The target is a calcium-binding protein from an unclassified Moorena.

Target sequence: MAVVLGVAGLDSIMGFIGGQDRISLEQDTFTALTGTSSGGLDSSEWAVVSDNSQVESSGALIVYNSNTGDLFYNQNGSAGGLGSGAQFATIDTSTSVDFSDFEIV

Starting minibinder: MYIYRIAAGTGTKEEALRVARRLARKYLPEEDVARFLALLAEVDSGPPGSARAGLYSPEDDQEFVAAFDPETGLYRWLMVHRRRRPAS

The two are predicted to dock like this:
């Protein structure tokens, strides 16, 4: 069984408010991420998709499905599969979510 | 407002628990670290299999979740800490 889905810890990040709440990604486990000089997620590392089938082919390392709220670590980028990555969260929100809601620590 | 601190990985139980212990020490209040490490020790001493450890308070939640894949012998795991902070 894959850990990716129903075992993502807080299964859903409930009530997330983009522009207010933050998601901090531990760099030493999300090791492909470089981030910005100010500690944020770089816009080139982020993509929004409308269907999970689009995740594996994305060049972005953090991919968000805006229709389902699913959040993926696409460790190997545009290469096939997710590499060592996986879905790691589902965000339940009525707000938009973008790269400025993330930081790398 | 909330900050969600997330770590994830794939590896052996030993590798997963090593990271989980480090992050518990990094993020939890001192009084909660020992309690969460005791929960992780139960996972450590248990048989191979999917596991979950959680510690929940009004101000902090800490959760470790792991799914075991018997075909590979590896765990896919997630460690999430949630804390409320003042609005910016």

All structures and binding effects described here are predicted by computation, not measured in the laboratory.

## Mutant 1

Against the target, p.Ile3Met/p.Tyr4Phe is predicted to perform on par with the starting design, which remains the baseline. Both positions lie on the binder's first strand, whose backbone pairs with the target's. Met3 rests against target Arg22, which isoleucine only grazed. Phe4 keeps the tyrosine's backbone hydrogen bonds and its packing on target Ile13 and Phe16, suggesting that the ring matters more here than the hydroxyl.

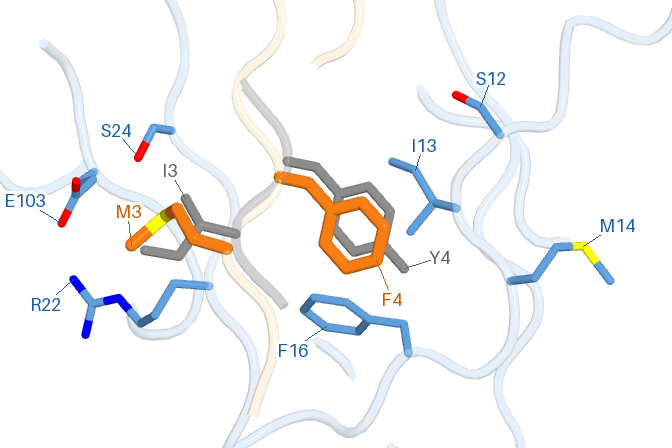
Substitutions p.Ile3Met/p.Tyr4Phe near target Ile13, Phe16 and Arg22, with old side chains gray, new ones orange and target residues blue. These views use one predicted model apiece and draw its polar contacts as dashes; the text counts only contacts that most of the models share.

## Mutant 2

The p.Ala7Glu/p.Val65Ala mutant seems, in the model, to bind far less strongly than the baseline. No reliable pose emerges, so only the old contacts can guide us. Binder Ala7 sat against target Glu26 and Thr29, where a glutamate could bring crowding and charge repulsion. Shortening Val65, on the third strand, could also cost its packing on target Val7 and Gly9.

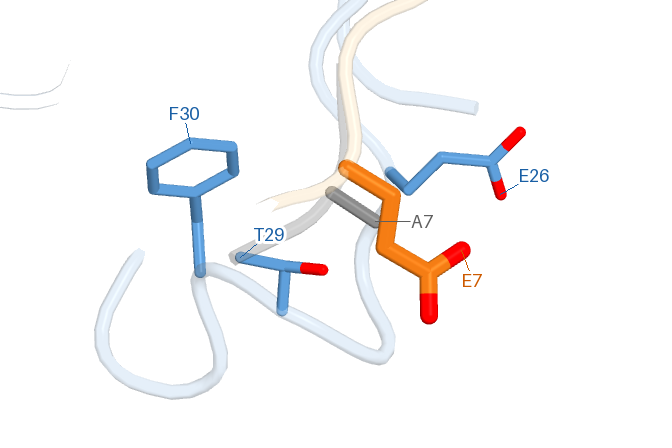
Substitution p.Ala7Glu beside target Glu26, Thr29 and Phe30.

## Mutant 3

Predicted binding after p.Ile3Asn/p.Glu63Arg/p.Trp77Arg deteriorates sharply, again without a dependable pose. In the baseline, binder Ile3 hardly meets the target, Glu63 on the third strand hydrogen-bonds to the backbone of target Leu10, and Trp77 on the fourth lies against target Thr29. Replacing a large aromatic with a charge could disturb that contact or the binder's fold, but the three effects cannot be separated.

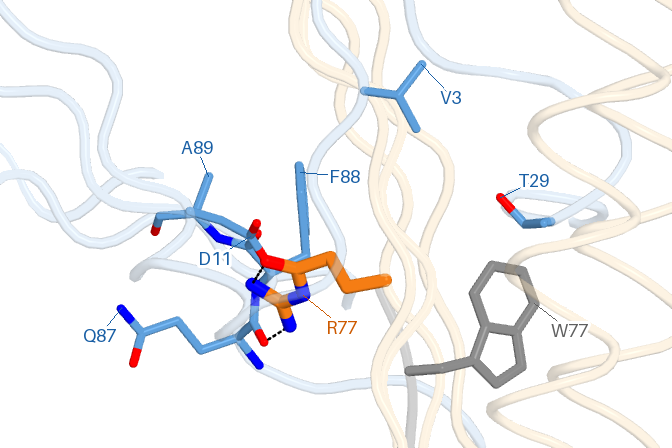
Substitution p.Trp77Arg, shown with target Thr29, Gln87 and Phe88.

## Mutant 4

With p.Ile3Thr/p.Arg5His/p.Glu63Arg, binding would probably improve, and this mutant becomes the baseline. Thr3 remains marginal, and His5 packs on target Ser24 as arginine did. Arg63 trades the bond to target Leu10 for a salt bridge with Asp11 and a hydrogen bond to the Ser12 backbone. As the pose shifts, binder Tyr4 bonds to the backbone of target Met14, and binder Ala8 reaches target Phe88. Placing a positive charge beside an aspartate makes chemical sense, though no substitution is isolated here.

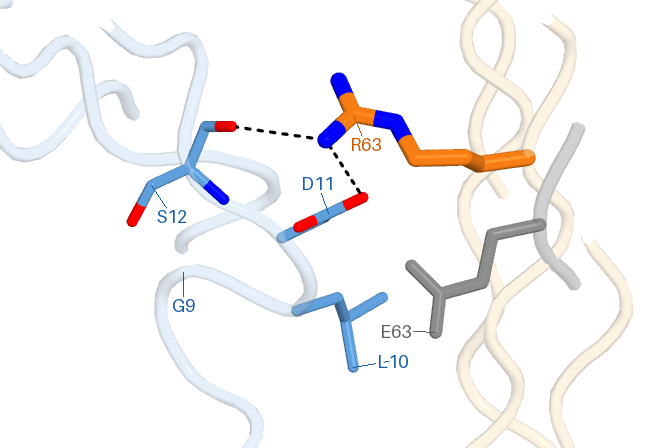
Substitution p.Glu63Arg beside target Leu10, Asp11 and Ser12.

## Mutant 5

The p.Ala7Thr/p.Ala8His/p.Arg22Met mutant is predicted to perform far worse than the baseline. Thr7 keeps the contact with target Thr29 but loses Glu26, while His8 gives up target Phe88 for Thr29, Phe30 and Tyr73. On the binder's first helix, Met22 cannot replace the arginine's salt bridge to target Asp28. The pose shifts, and binder Leu23 and Lys26 both release target Glu26. Loosening the helix may outweigh anything the histidine adds.

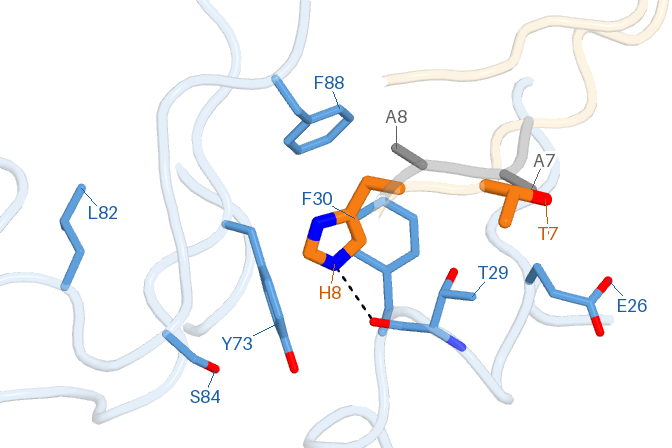
Substitutions p.Ala7Thr/p.Ala8His near target Glu26, Thr29, Phe30 and Tyr73.

## Mutant 6

In the model, p.Val65Arg/p.Phe68Met appears to bind about as strongly as the baseline, which is kept. Val65 packed on target Asp11; arginine adds a salt bridge to it and reaches Leu10. Binder position 68 has no lasting target contact either way. The pose moves and binder Tyr4 loses its bond to target Met14. With binder Arg63 already pairing with Asp11, another positive charge may have little to offer.

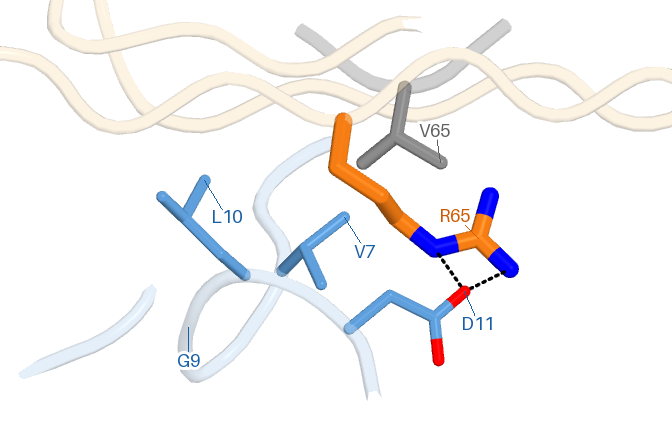
Substitution p.Val65Arg beside target Leu10 and Asp11.

## Mutant 7

After p.Tyr2Arg/p.Gly9Arg/p.Arg76Ala, computed binding deteriorates greatly, and the model cannot place the binder with confidence. Binder Tyr2 used its backbone to bond to target Asp21 and Arg22. Binder Gly9 only brushed target Leu82, and Arg76, on the fourth strand, lay loosely near target Leu10, Ala86 and Gln87. These contacts do not explain so large a loss, although replacing a glycine could strain the binder's backbone.

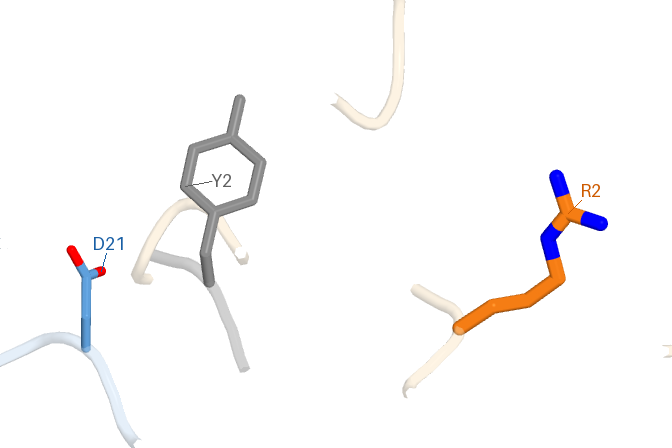
Substitution p.Tyr2Arg near target Asp21, with the mutant laid onto the earlier design's pose.

## Mutant 8

If p.Tyr2Arg/p.Ala67Gly/p.Arg76Gln were made, binding would be expected to suffer badly. Arg2 preserves the tyrosine's backbone bonds, position 67 has no stable contact before or after, and Gln76 loses the arginine's light touch on the target. The larger changes are indirect: the pose shifts, binder Arg22 parts from target Asp28, and binder Tyr4 from target Met14 and Asp21. A glycine within the third strand might loosen the sheet, but this mutant also shares changes at positions 2 and 76 with the previous one.

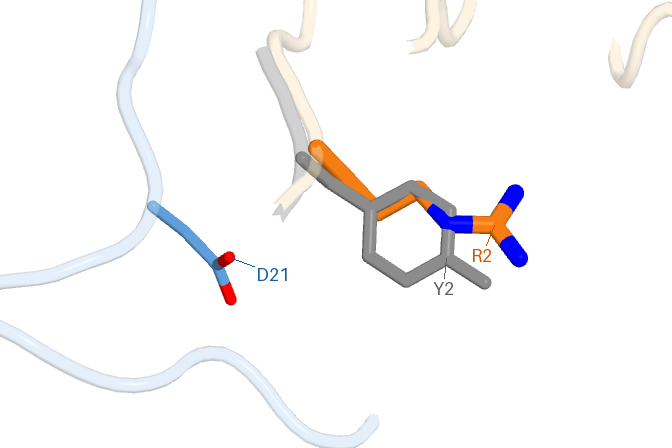
Substitution p.Tyr2Arg beside target Asp21.

## Mutant 9

Against the target, p.Phe68Leu/p.Arg85His is computed to match the baseline, which stays. Binder position 68 again makes no lasting contact. Arg85, on the fourth strand, hydrogen-bonded to the backbone of target Gln20 but sat close to the like charge of target Arg22. Histidine gives up both, so the lost bond and the relieved repulsion may cancel.

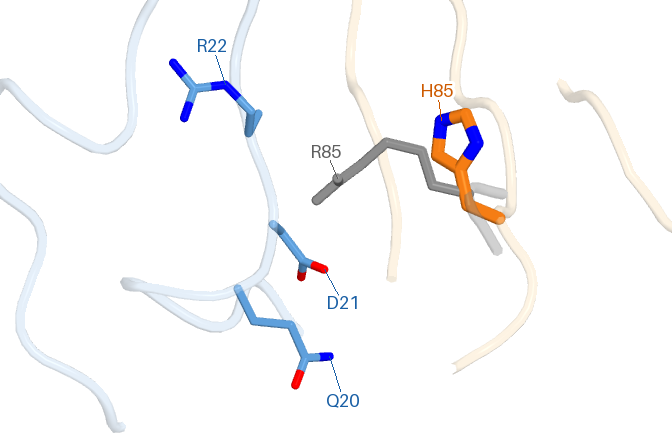
Substitution p.Arg85His near target Gln20, Asp21 and Arg22.

## Mutant 10

It seems from the prediction that p.Thr3Asp/p.Arg85Lys binds about as strongly as the baseline, so neither substitution is kept. Asp3 might be expected to pair with target Arg22, but it only grazes it, as threonine did. Lys85 loses the hydrogen bond to target Gln20 and just skims that residue. Both binder positions look peripheral.

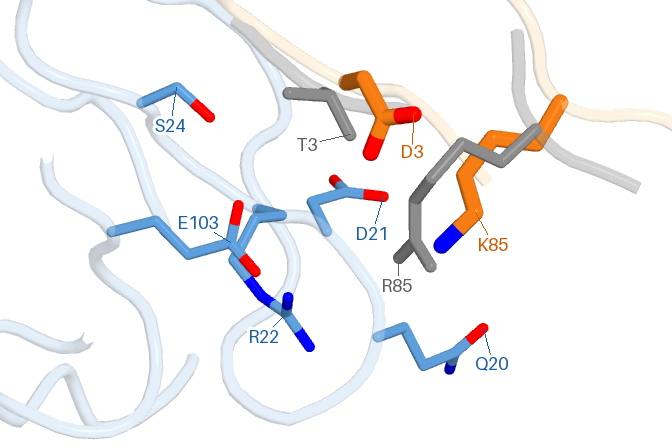
Substitutions p.Thr3Asp/p.Arg85Lys near target Gln20, Arg22 and Glu103.

## Mutant 11

Modelled binding after p.His5Arg/p.Ala34Glu/p.Arg63Glu remains comparable, and the baseline stands. Arg5 packs on target Ser24 and now Val105, while position 34, on the second helix, stays out of contact. Glu63 exchanges the bonds to target Asp11 and Ser12 for packing on Leu10. This reverses two substitutions from mutant 4 at no clear cost, so we should not credit that gain to the Arg63 salt bridge alone.

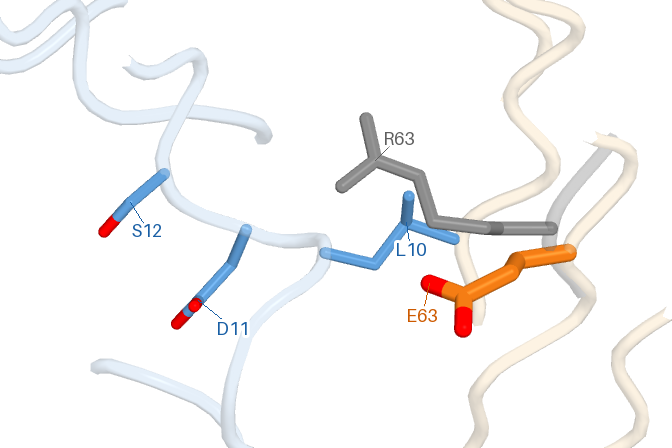
Substitution p.Arg63Glu beside target Leu10, Asp11 and Ser12.

## Mutant 12

Making p.His5Thr/p.Trp77Tyr would probably leave binding unchanged, and it is not carried forward. Thr5 packs on target Ser24 just as histidine and arginine do, suggesting a permissive position. Tyr77 touches target Thr29 as lightly as the baseline's tryptophan, so a smaller aromatic seems to suffice.

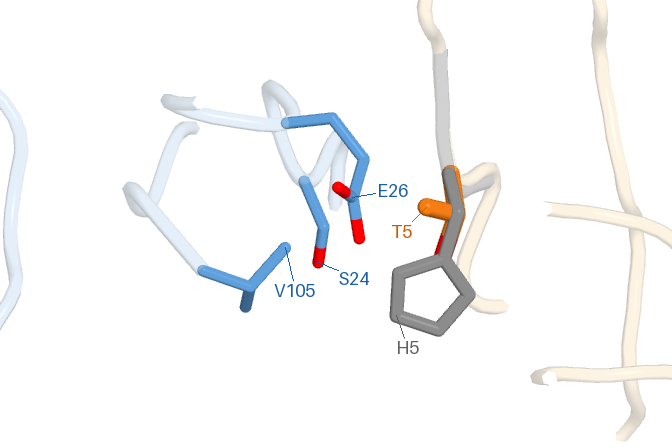
Substitution p.His5Thr near target Ser24, Glu26 and Val105.

## Mutant 13

The p.Gly9Pro/p.Arg63Lys/p.Arg76Phe mutant is predicted to perform worse than the baseline. Pro9 and Phe76 both gain packing on target Phe88, and Phe76 also on Leu10. Lys63 keeps the salt bridge to target Asp11 but not the bond to Ser12. Along the first strand, however, binder Tyr4 loses target Met14 and Asp21, and binder Ile6 loses target Phe30. The new hydrophobic contacts may come at the expense of that strand's seating.

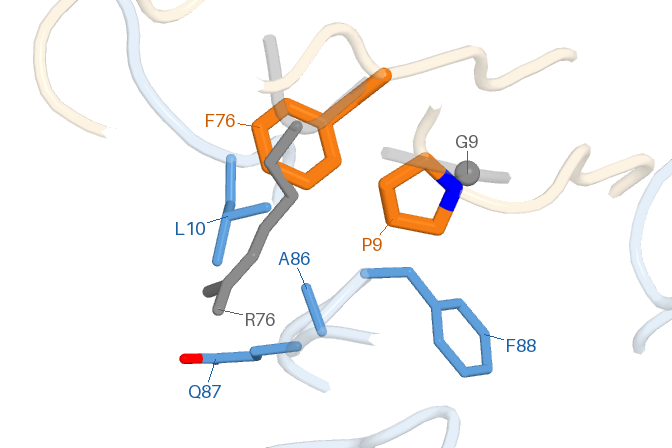
Substitutions p.Gly9Pro/p.Arg76Phe near target Leu10 and Phe88, with the old binder laid onto the new pose.

## Mutant 14

The model suggests that p.Gly9Ala/p.Val65Ile binds far less strongly than the baseline, small as the changes are. Ala9 loses the glycine's faint contact with target Leu82, and Ile65 packs on target Leu10 in place of Asp11. Elsewhere, binder Arg22 loses target Asp28, binder Ala8 loses target Phe88, and binder Tyr4 its bond to target Met14. Every replacement of binder Gly9 so far has accompanied a loss, hinting at a backbone requirement, though none was tested alone.

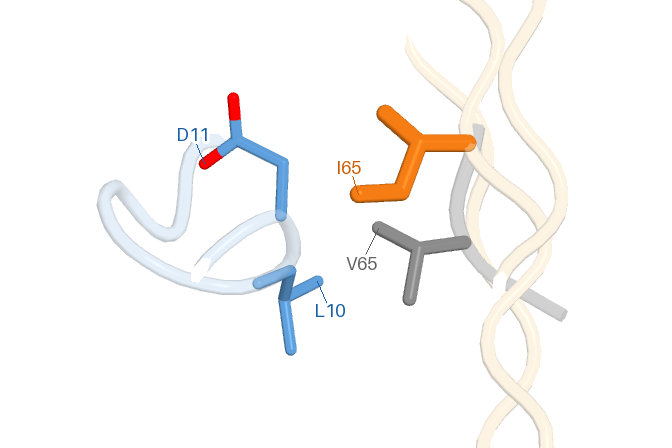
Substitution p.Val65Ile beside target Leu10 and Asp11.

## Mutant 15

Predicted binding after p.Val19Thr/p.Ser88Gln improves, making this the new baseline. Thr19, on the first helix, touches target Thr29 as lightly as valine did, and position 88, at the binder's C-terminus, makes no stable contact before or after. Binder His5 now packs on and hydrogen-bonds to target Glu26, while binder Lys26 loses its salt bridge to it. The substituted residues' own contacts do not explain the gain.

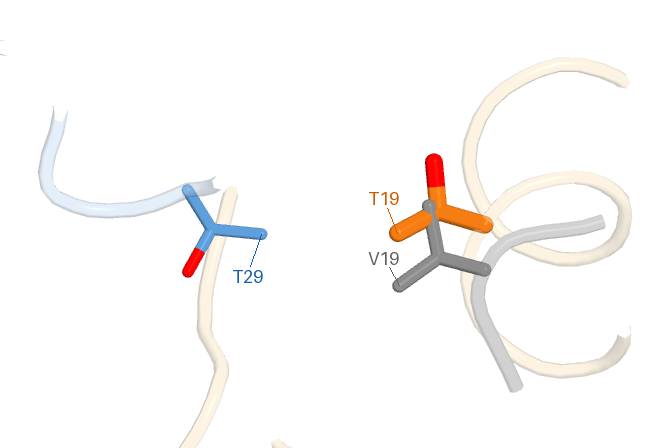
Substitution p.Val19Thr near target Thr29.

## Mutant 16

With p.Thr10Ser/p.Val65Gln/p.Pro70Glu, binding would probably be compromised. Neither binder position 10, on the first strand, nor position 70, in a loop, holds a target contact before or after. Gln65 packs on target Leu10 and Asp11 as valine did, but nearby binder Arg63 loses its packing on Asp11 and its bond to target Ser12. The glutamine may be disturbing its neighbor.

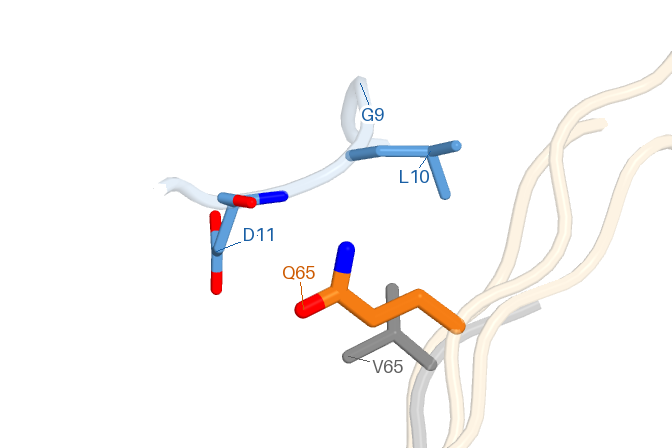
Substitution p.Val65Gln beside target Gly9, Leu10 and Asp11.

## Mutant 17

Against the target, p.Met1Ser/p.Thr10Ser is predicted to perform on par with the baseline, which is retained. Ser1 packs on target Gln20 as methionine did, so a long side chain seems unnecessary there. Ser10 picks up only a glancing contact with target Ser84. Its apparent harmlessness makes it a less likely cause of the previous loss.

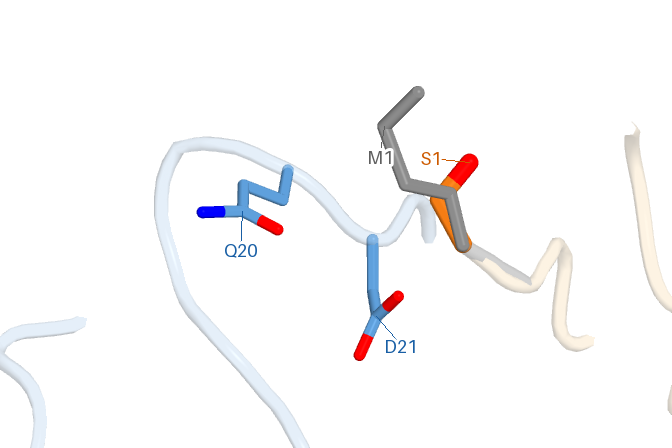
Substitution p.Met1Ser near target Gln20 and Asp21.

## Mutant 18

In the model, p.Thr10Ser/p.Val65Gln seems to bind less strongly than the baseline. Ser10 makes no lasting contact. Gln65 hydrogen-bonds to the backbone of target Gly9 and Asp11 but gives up the valine's packing on Leu10, and binder Arg63 again loses target Ser12. Since the loss recurs without p.Pro70Glu, and Ser10 was tolerated in mutant 17, glutamine is the likely cause. Polarity alone is a poor explanation, because arginine was tolerated here on the earlier baseline.

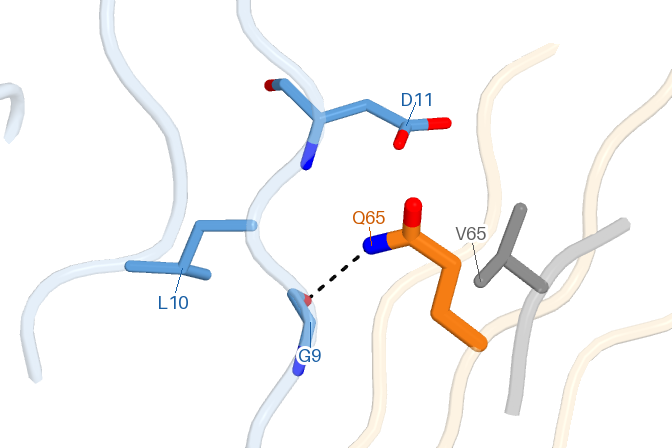
Substitution p.Val65Gln with target Gly9, Leu10 and Asp11.

## Mutant 19

Computed binding after p.Leu23Phe/p.Leu78Gln/p.Arg85Phe deteriorates. Phe23 keeps the leucine's packing on target Glu26, although binder His5 loses that residue and binder Lys26 regains it. Phe85 drops the bond to target Gln20, which seemed dispensable earlier. On the fourth strand, Leu78 packed on target Leu10, Asp11 and Phe88, whereas glutamine offers only hydrogen bonds to the Asp11 and Phe88 backbone. Losing that hydrophobic cover is a plausible cause, though not an isolated one.

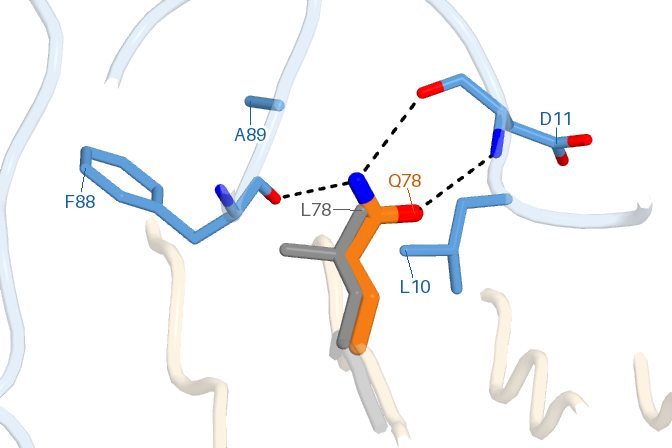
Substitution p.Leu78Gln among target Leu10, Asp11 and Phe88.

## What the target wants

The best design is mutant 15, which carries p.Ile3Thr/p.Arg5His/p.Val19Thr/p.Glu63Arg/p.Ser88Gln. It is predicted to bind far better than the starting design, with a confidently modelled interface.

Final sequence: MYTYHIAAGTGTKEEALRTARRLARKYLPEEDVARFLALLAEVDSGPPGSARAGLYSPEDDQRFVAAFDPETGLYRWLMVHRRRRPAQ

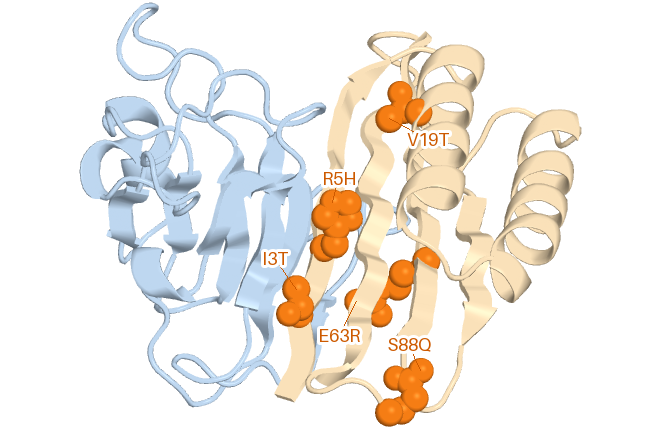
The final complex, with the target pale blue, the binder pale orange and side chains that differ from the start as orange spheres.

The predictions favor a binder whose first strand pairs with the target, through backbone bonds from positions 2, 4, 6 and 8 along target Asp21 to Thr29. Position 4 suits an aromatic ring against target Ile13 and Phe16. Binder Ile6, never varied, supplies a hydrophobic side chain to target Ile13, Ile23, Phe30 and Phe88. Binder Ala7, Ala8 and Gly9 seem best left small, although their replacements always came with other changes.

Around that strand, the models favor arginine at binder position 22, since every modelled pose that loses its salt bridge to target Asp28 fares far worse. They also favor Leu78 against target Leu10 and Phe88, valine at 65 (arginine is tolerated) and an aromatic at 77. Binder Arg63 complements target Asp11 but does not appear essential, and binder positions 1, 3, 5, 68 and 85 accept some variety.

The predictions argue against glutamine at binder position 65 and, less directly, against replacing Tyr2 or Arg76. New contacts tend not to pay when they come with an unseated first strand or helix.